The target is an ASCH domain-containing protein from Bacteroidota, and the sequence used here may cover only one of its domains. The binding site is a leucine-rich hydrophobic patch spread over helices and strands, bordered by acidic residues that lie mostly in loops.

Target sequence: MGKIQSSIKQLWNAFINDHPEYRDKNIPPSFYFCDNEKDANTCAHLVLKRIKQATATSLWWFETHKESLPEINDLNIVTDWDGNAVAVIKTTQIDLVLFNQVTLEFAKIEGEGDGSLAYWKKVHRAFYTREMQNSPDSFDEEMLIVCEQFITLYP

Starting design, a 92-residue minibinder: SPEQERLQAEFRDFMERLHGSSLNAEEKRRVQYHYLYEASKEIRAELRERVARAEASGSQGDFEAAEALRQELLEFLTDKIAEAKVLLDENR

Here is the predicted structure of the unmutated complex.
Amino acid sequence: MGKIQSSIKQLWNAFINDHPEYRDKNIPPSFYFCDNEKDANTCAHLVLKRIKQATATSLWWFETHKESLPEINDLNIVTDWDGNAVAVIKTTQIDLVLFNQVTLEFAKIEGEGDGSLAYWKKVHRAFYTREMQNSPDSFDEEMLIVCEQFITLYP
Amino acid sequence: SPEQERLQAEFRDFMERLHGSSLNAEEKRRVQYHYLYEASKEIRAELRERVARAEASGSQGDFEAAEALRQELLEFLTDKIAEAKVLLDENR
């Protein structure tokens, strides 16, 4: 019951002890990547290792769910699938990009799989397709993607 | 093309109004992204219609019309995303 909330608070308190410039900030939002346990846990581990330094969310998602866009310097806590706190990240760059114009450079910064653009497109086509499957909208190669880059601040 | 010219004029008018507004940088980016989302959605709906027509007819002309619109969409959005990023970077 309190273990997940405790892990988030513990990570944040350890972080602000190391980075006292953030001591007056509220605990930031937490989230896990992807839509399944295996991928969420893999992505969290890659973030901890500073291998995954980007994420790509469809603009459709933000428009459909009325969620706030990421902003440069936003802090977030990455969790595993079960909500256990893994890392503190800070957003450093945000770009709006057409899906079919995502670059190899970005795919390497996102750091998933073999880092290739072909792998990146394969997994993201599948992900966005699943995301939209119960809506009137569907994936296409020309859809807009919010490409966010971040750095891992802690641990 | 006349469609591309219309889209460019509408985007330019939108950007002028956005630039002159009292919105902060975060708010301007949200409004700009919303505009680009809606513009993209409109053009992609037209593209889907042209693809459906081409598939039904089997006509090379219809496939070429669909591909021409795809290239216009790509060019328009790519250019306008780049223009908007430069403007926002200069302001914030």

None of these binders has been made or assayed, so every structure and outcome is a computed prediction.

The binder docks through its second and third helices. Its Tyr33 rests on target Leu59, Leu69, Leu96 and Val146, and its Tyr37 on target Leu59, Trp60 and Glu63. Around them, basic binder side chains form salt bridges with target Glu63, Glu71, Asp95, Asp140 and Glu142.

Each mutant is built from and compared with the baseline, the best design so far. Replacements are always in the binder.

## Mutant 1: R44Y, R48H

With R44Y and R48H in helix 2, the binder badly underperforms the starting design in silico. Tyr44 still touches target Glu142 and Met143 but cannot reproduce the arginine's salt bridge to Asp140, which binder His48 now lies against. The binder shifts, and its Arg29 leaves target Leu69. Removing two positive charges beside an acidic loop is a plausible cause.

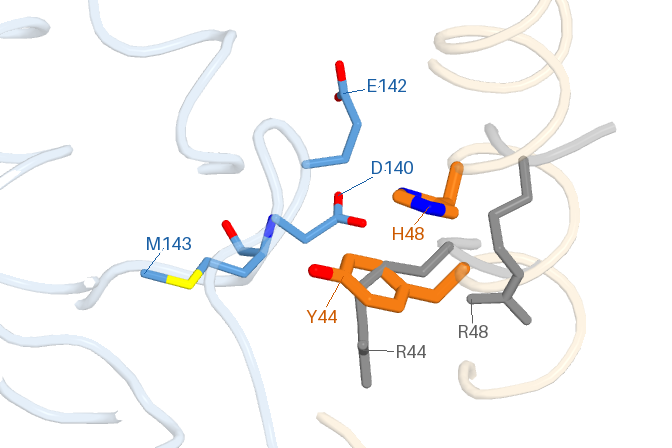
R44Y and R48H near target Asp140, Glu142 and Met143, with the old binder overlaid on the new pose, old side chains gray, new ones orange and target residues blue. Only one of the repeated predictions is pictured each time, with dashes for its possible hydrogen bonds; only those that persist from model to model count as bonds in the text.

## Mutant 2: Y33F, R48Y, I81D

Combining Y33F, R48Y and I81D is predicted to be strongly deleterious. No reliable docking emerges, so only the old contacts offer clues. Binder Ile81 lay against target Leu96, where a charged aspartate should fit poorly. Position 33 also loses its hydroxyl, while binder Arg48 had only grazed target Asp140.

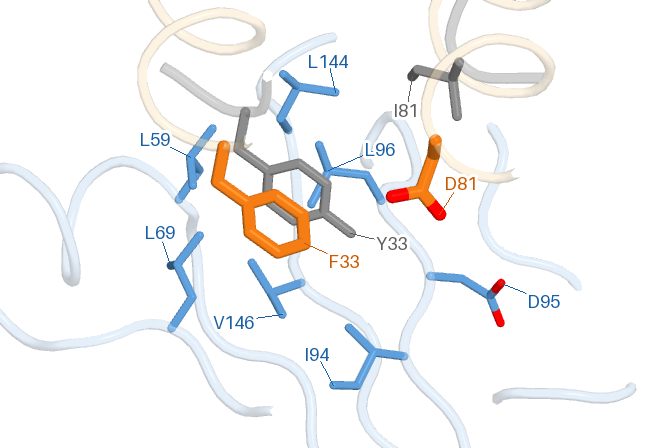
Y33F and I81D with target Leu59, Leu69, Asp95, Leu96 and Val146.

## Mutant 3: R30M, R44F

The modelled interaction gets much weaker with R30M and R44F. The two arginines had formed salt bridges to target Glu63 and Asp140, respectively. Now the binder is displaced: its Met30 finds no lasting partner, and its Phe44 lands across the site on target Glu63 and Leu69. The lost charges may have helped orient the helix.

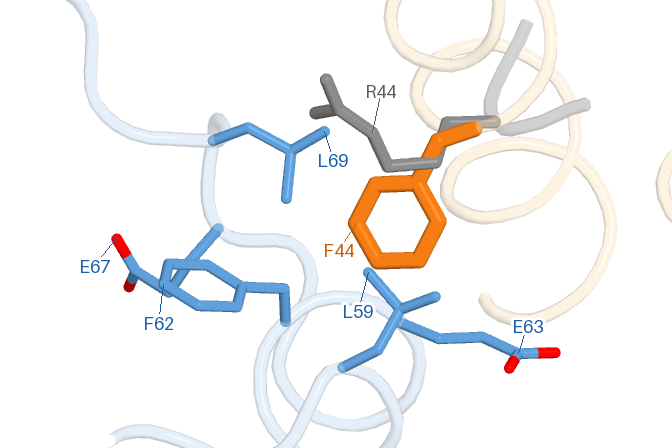
R44F near target Leu59, Glu63 and Leu69, with the old binder superimposed on the new pose.

## Mutant 4: Y33M, K85N

The Y33M and K85N mutant underperforms by a wide margin in silico and cannot be placed with confidence. Flexible methionine replaces the ring that covered the target's hydrophobic patch, and asparagine removes the helix 3 charge that paired with target Asp95. Either loss could be responsible.

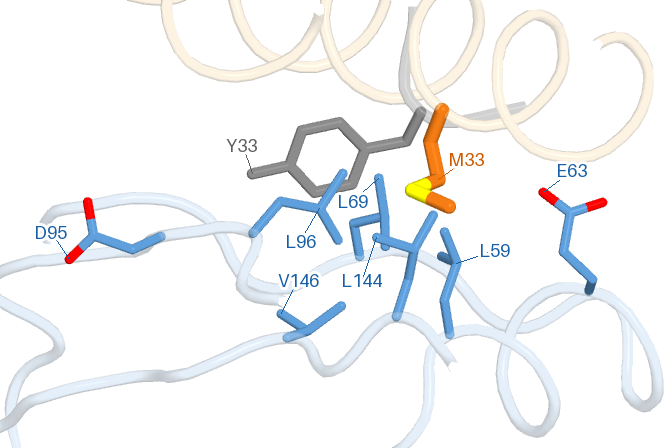
Y33M laid onto the baseline pose, among target Leu59, Leu69, Leu96 and Val146.

## Mutant 5: R44E, K85R

Together, R44E and K85R are predicted to be highly deleterious, leaving no trustworthy complex. K85R preserves the charge facing target Asp95, whereas R44E reverses the one facing target Asp140 and Glu142. Repulsion at position 44 is therefore the likelier explanation.

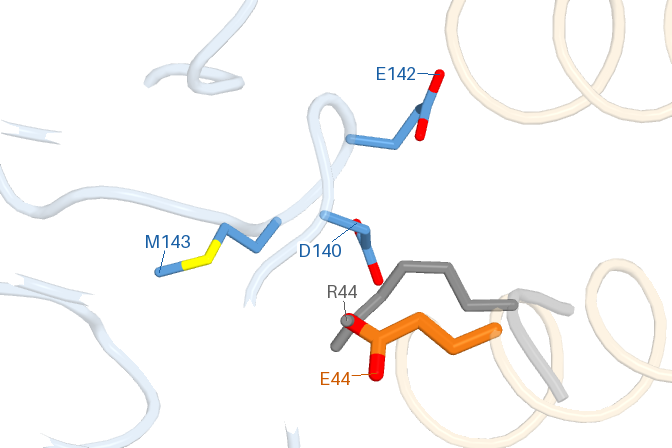
R44E placed on the baseline pose beside target Asp140, Glu142 and Met143.

## Mutant 6: S40K, K41H, I81Y

After S40K, K41H and I81Y, the modelled interaction is far weaker and its geometry uncertain. Binder Ser40 and Ile81 sat against target Leu144 and Leu96, where larger side chains may lack room. Binder Lys41 had hardly reached target Asp137.

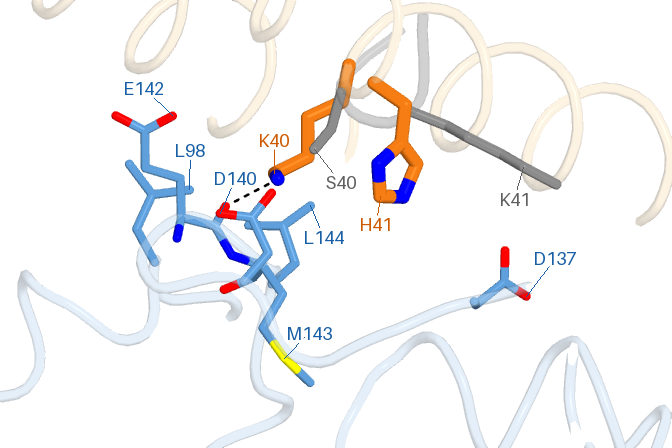
S40K and K41H with target Asp137, Met143 and Leu144.

## Mutant 7: E26K, L74V

Carrying E26K and L74V, this mutant outperforms the baseline in silico. Binder Glu26 held a negative charge next to target Glu71; lysine keeps the contact without the repulsion, which probably helps. In helix 3, Val74 settles on target Leu98, which the leucine only brushed, although binder Leu36 and Ser40 lose their packing. Both replacements are carried forward.

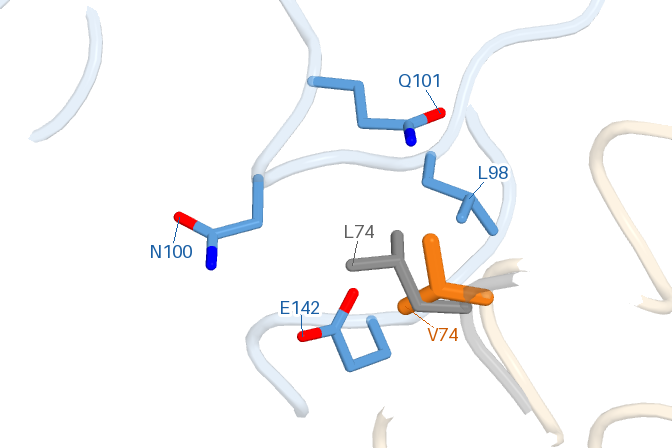
L74V beside target Leu98, Asn100, Gln101 and Glu142.

## Mutant 8: R30E, Y37M, R44K

The set R30E, Y37M and R44K is predicted to be roughly neutral. Binder Met37 covers the same target residues as the tyrosine, and Lys44 retains the salt bridge to target Asp140. Position 30, only loosely engaged in this baseline, gains a hydrogen bond to the backbone of target Leu69, while binder Arg29 loses its bridge to target Glu71. Gains and losses may cancel, and the baseline stands.

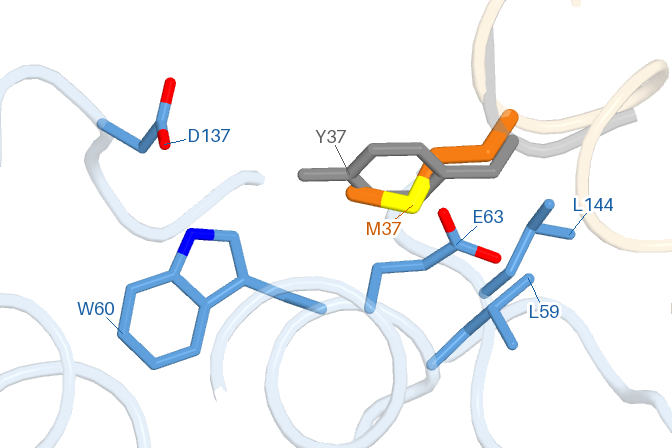
Y37M with target Leu59, Trp60 and Glu63.

## Mutant 9: R44P, R70Q

Introducing R44P and R70Q weakens the modelled interaction drastically, and no dependable docking is found. Neither new residue can replace the arginines' salt bridges to target Asp140 and Glu142. Proline, lacking a backbone amide hydrogen, may also distort helix 2.

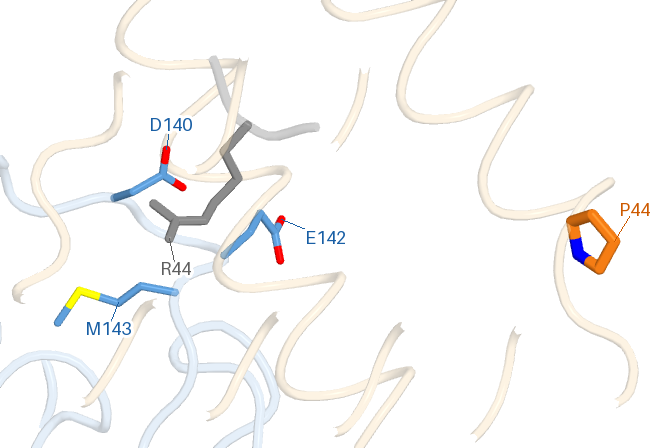
R44P overlaid on the baseline pose near target Asp140, Glu142 and Met143.

## Mutant 10: R30K, E46L

R30K with E46L is predicted to be beneficial. Direct contacts do not explain why: binder Lys30 only skims target Leu69, and position 46 has no stable partner before or after. Elsewhere, binder Leu36 and Ser40 regain target Leu96 and Leu144, while binder Arg44 loses its salt bridge to target Asp140 and its contact with Glu142. Both replacements join the baseline.

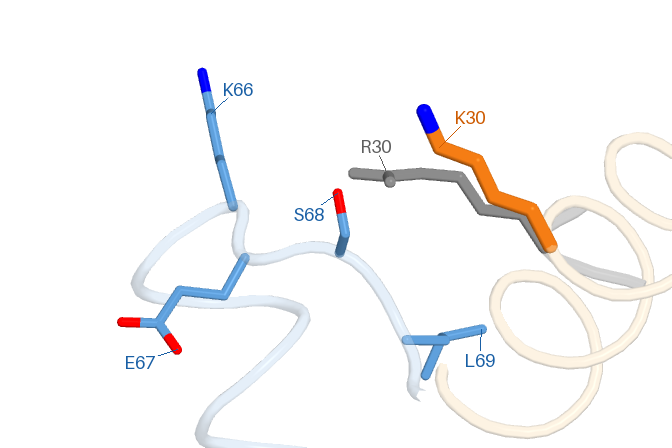
R30K alongside target Lys66, Glu67, Ser68 and Leu69.

## Mutant 11: L36V, R70L

In silico, the L36V and R70L mutant underperforms severely, with no convincing bound arrangement. Valine is shorter than leucine and less suited to a helix, so it may fail to reach target Leu96. R70L also removes the charge paired with target Glu142.

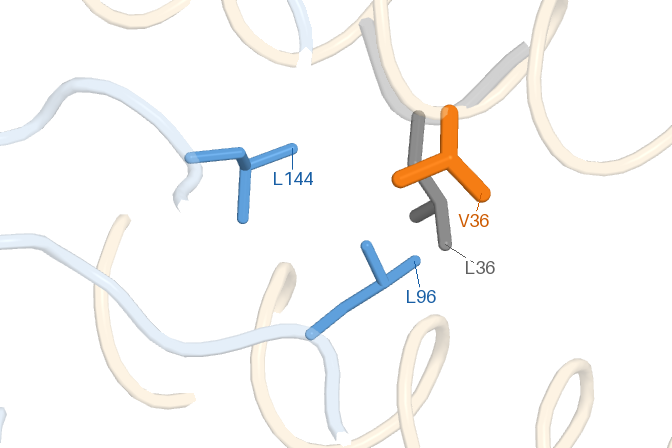
L36V with target Leu96 and Leu144.

## Mutant 12: K30M, Y33W, L36H

The replacements K30M, Y33W and L36H make the modelled interaction much weaker, and the binder's placement becomes unreliable. Its Lys30 was peripheral, but its Tyr33 and Leu36 shared target Leu96. Tryptophan may crowd that hydrophobic surface, and histidine may be too polar for it.

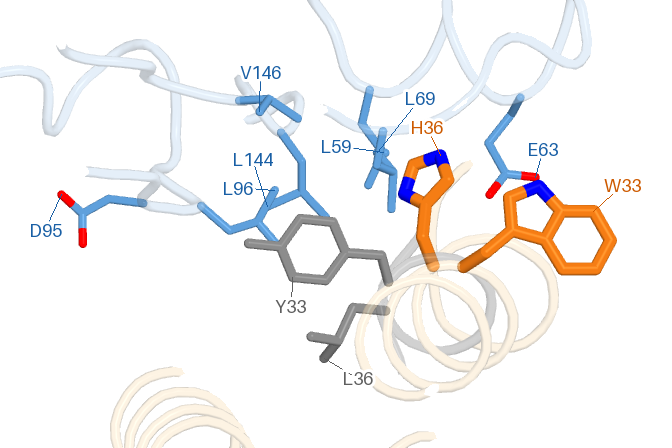
Y33W and L36H set on the baseline pose, with target Leu59, Leu69, Leu96 and Val146.

## Mutant 13: V74N, I81R

Two helix 3 replacements, V74N and I81R, are predicted to be very deleterious. Binder Val74, by now resting on target Glu142, gives way to an asparagine that scarcely meets target Gln101. Arg81 stays on target Leu96 and hydrogen-bonds to its backbone, but binder Thr78 loses its bond to target Gln101, and binder Ser40 leaves target Leu144. The new contacts apparently fail to compensate.

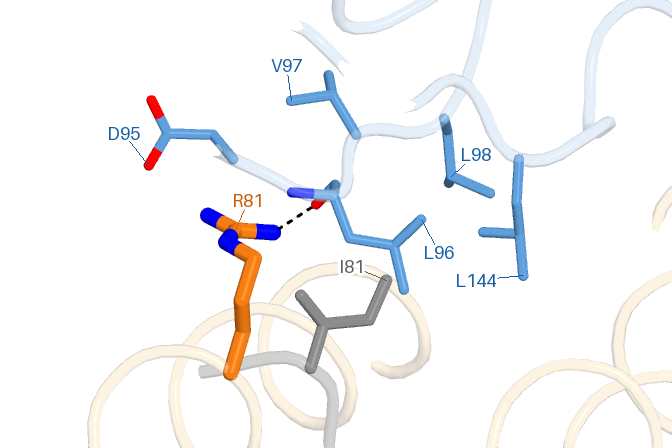
I81R near target Asp95, Leu96 and Leu98.

## Mutant 14: A25Y, R29H, E90A

The modelled interaction gets stronger with A25Y, R29H and E90A. Binder Arg29 had a salt bridge to target Glu71 and a hydrogen bond to the Pro70 backbone. The histidine instead lies against Glu71 and hydrogen-bonds to it, while still touching target Leu69. Binder Tyr25 grazes Glu71, position 90 stays out of contact, and binder Lys85 gains a bond to the backbone of target Ile94. A closer fit at position 29 may contribute, though its effect is not isolated. All three replacements are kept.

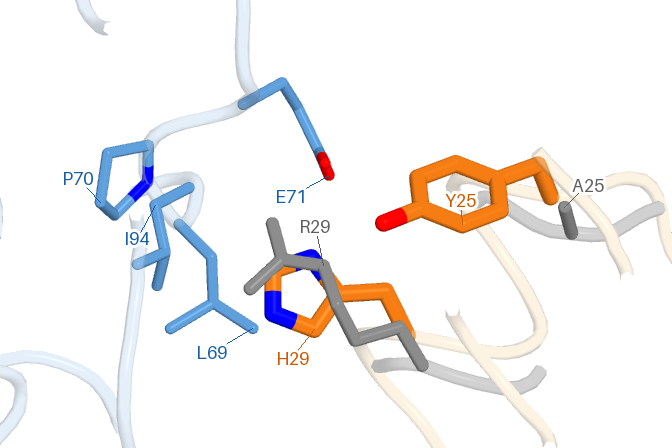
R29H and A25Y with target Leu69, Pro70, Glu71 and Ile94.

## Mutant 15: K26N, S40I

With K26N and S40I, the design greatly underperforms in silico. Binder Asn26 hydrogen-bonds to target Glu71, which the baseline's lysine only brushes, but binder His29 loses its hold on that glutamate. Ile40 touches target Leu144 as the serine did, and binder Lys85 loses its backbone bond. Competition for Glu71 or extra bulk at position 40 could be to blame.

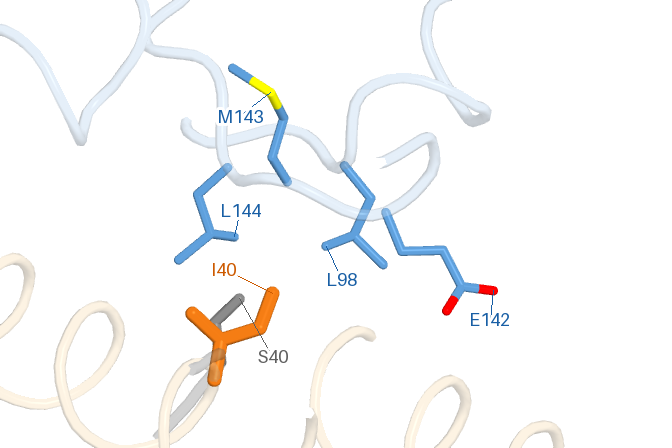
S40I among target Leu98, Glu142, Met143 and Leu144.

## Mutant 16: Y25L, R44H

Pairing Y25L with R44H is predicted to be sharply deleterious. Binder Leu25 makes no lasting contact. His44 stays on target Asp140 and trades Met143 for Glu142, bonding to its backbone. Despite new salt bridges elsewhere, binder His29 parts from target Glu71 and binder Tyr33 from target Leu59, suggesting that helix 2 sits less well.

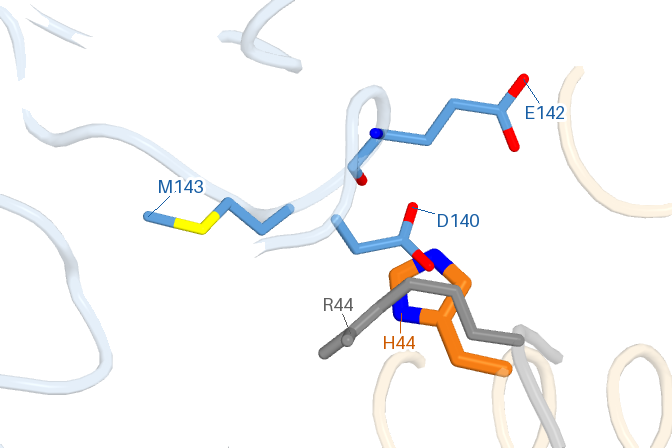
R44H beside target Asp140, Glu142 and Met143.

## Mutant 17: K30F, V74Y

The modelled interaction gets weaker after K30F and V74Y. Neither ring finds a new partner: Phe30 barely reaches target Leu69, and Tyr74 rests on target Glu142, just like their predecessors. The cost may be indirect, since binder His29 loses target Glu71 and binder Arg44 loses target Met143.

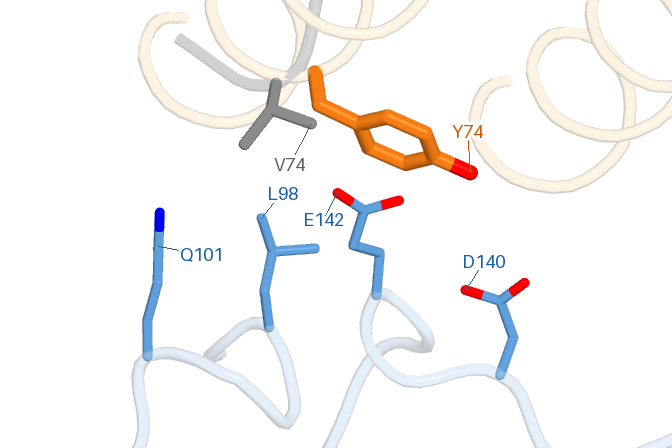
V74Y with target Leu98, Gln101, Asp140 and Glu142.

## Mutant 18: K26L, Y33F, Y37F

The K26L, Y33F and Y37F mutant underperforms heavily in silico and yields no credible docking. Both central rings lose their hydroxyls, and a positive charge disappears near target Glu71. The hydroxyls may matter, although the tyrosines' packing contacts do not show why.

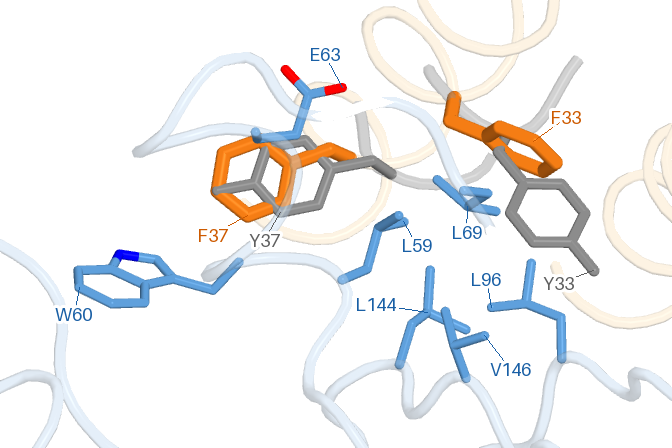
Y33F and Y37F with target Leu59, Trp60, Glu63, Leu69 and Leu96.

## What the target wants

The best design is mutant 14, which far outperforms the start in silico and has a confidently predicted interface. It carries A25Y, E26K, R29H, R30K, E46L, L74V and E90A.

Final sequence: SPEQERLQAEFRDFMERLHGSSLNYKEKHKVQYHYLYEASKEIRALLRERVARAEASGSQGDFEAAEALRQELVEFLTDKIAEAKVLLDANR

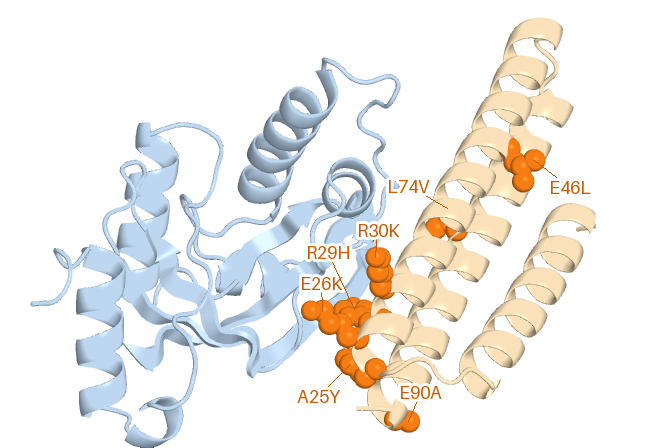
The final complex, with the target pale blue, the binder pale orange and side chains that differ from the start as orange spheres.

The predictions favor a binder that covers the target's hydrophobic patch with Tyr33, Leu36, Tyr37 and Ile81, and keeps a small residue at position 40 against target Leu144. Every mutant altering position 33, 36, 40 or 81 fares far worse, though always alongside other replacements. Methionine appears tolerable at 37.

At the acidic rim, they favor basic or hydrogen-bonding binder side chains: His29 for target Glu71, His34 for target Glu63, Arg70 for target Glu142, Thr78 for target Gln101 and Lys85 for target Asp95. Binder position 44 seems to need arginine or lysine near target Asp140, even when no salt bridge forms. Lys26 and Val74 are favored as a pair.

The modelled results argue against stripping positive charge from binder positions 44 and 70, placing charge or extra bulk on the central leucines, and gaining a peripheral hydrogen bond at the expense of established contacts.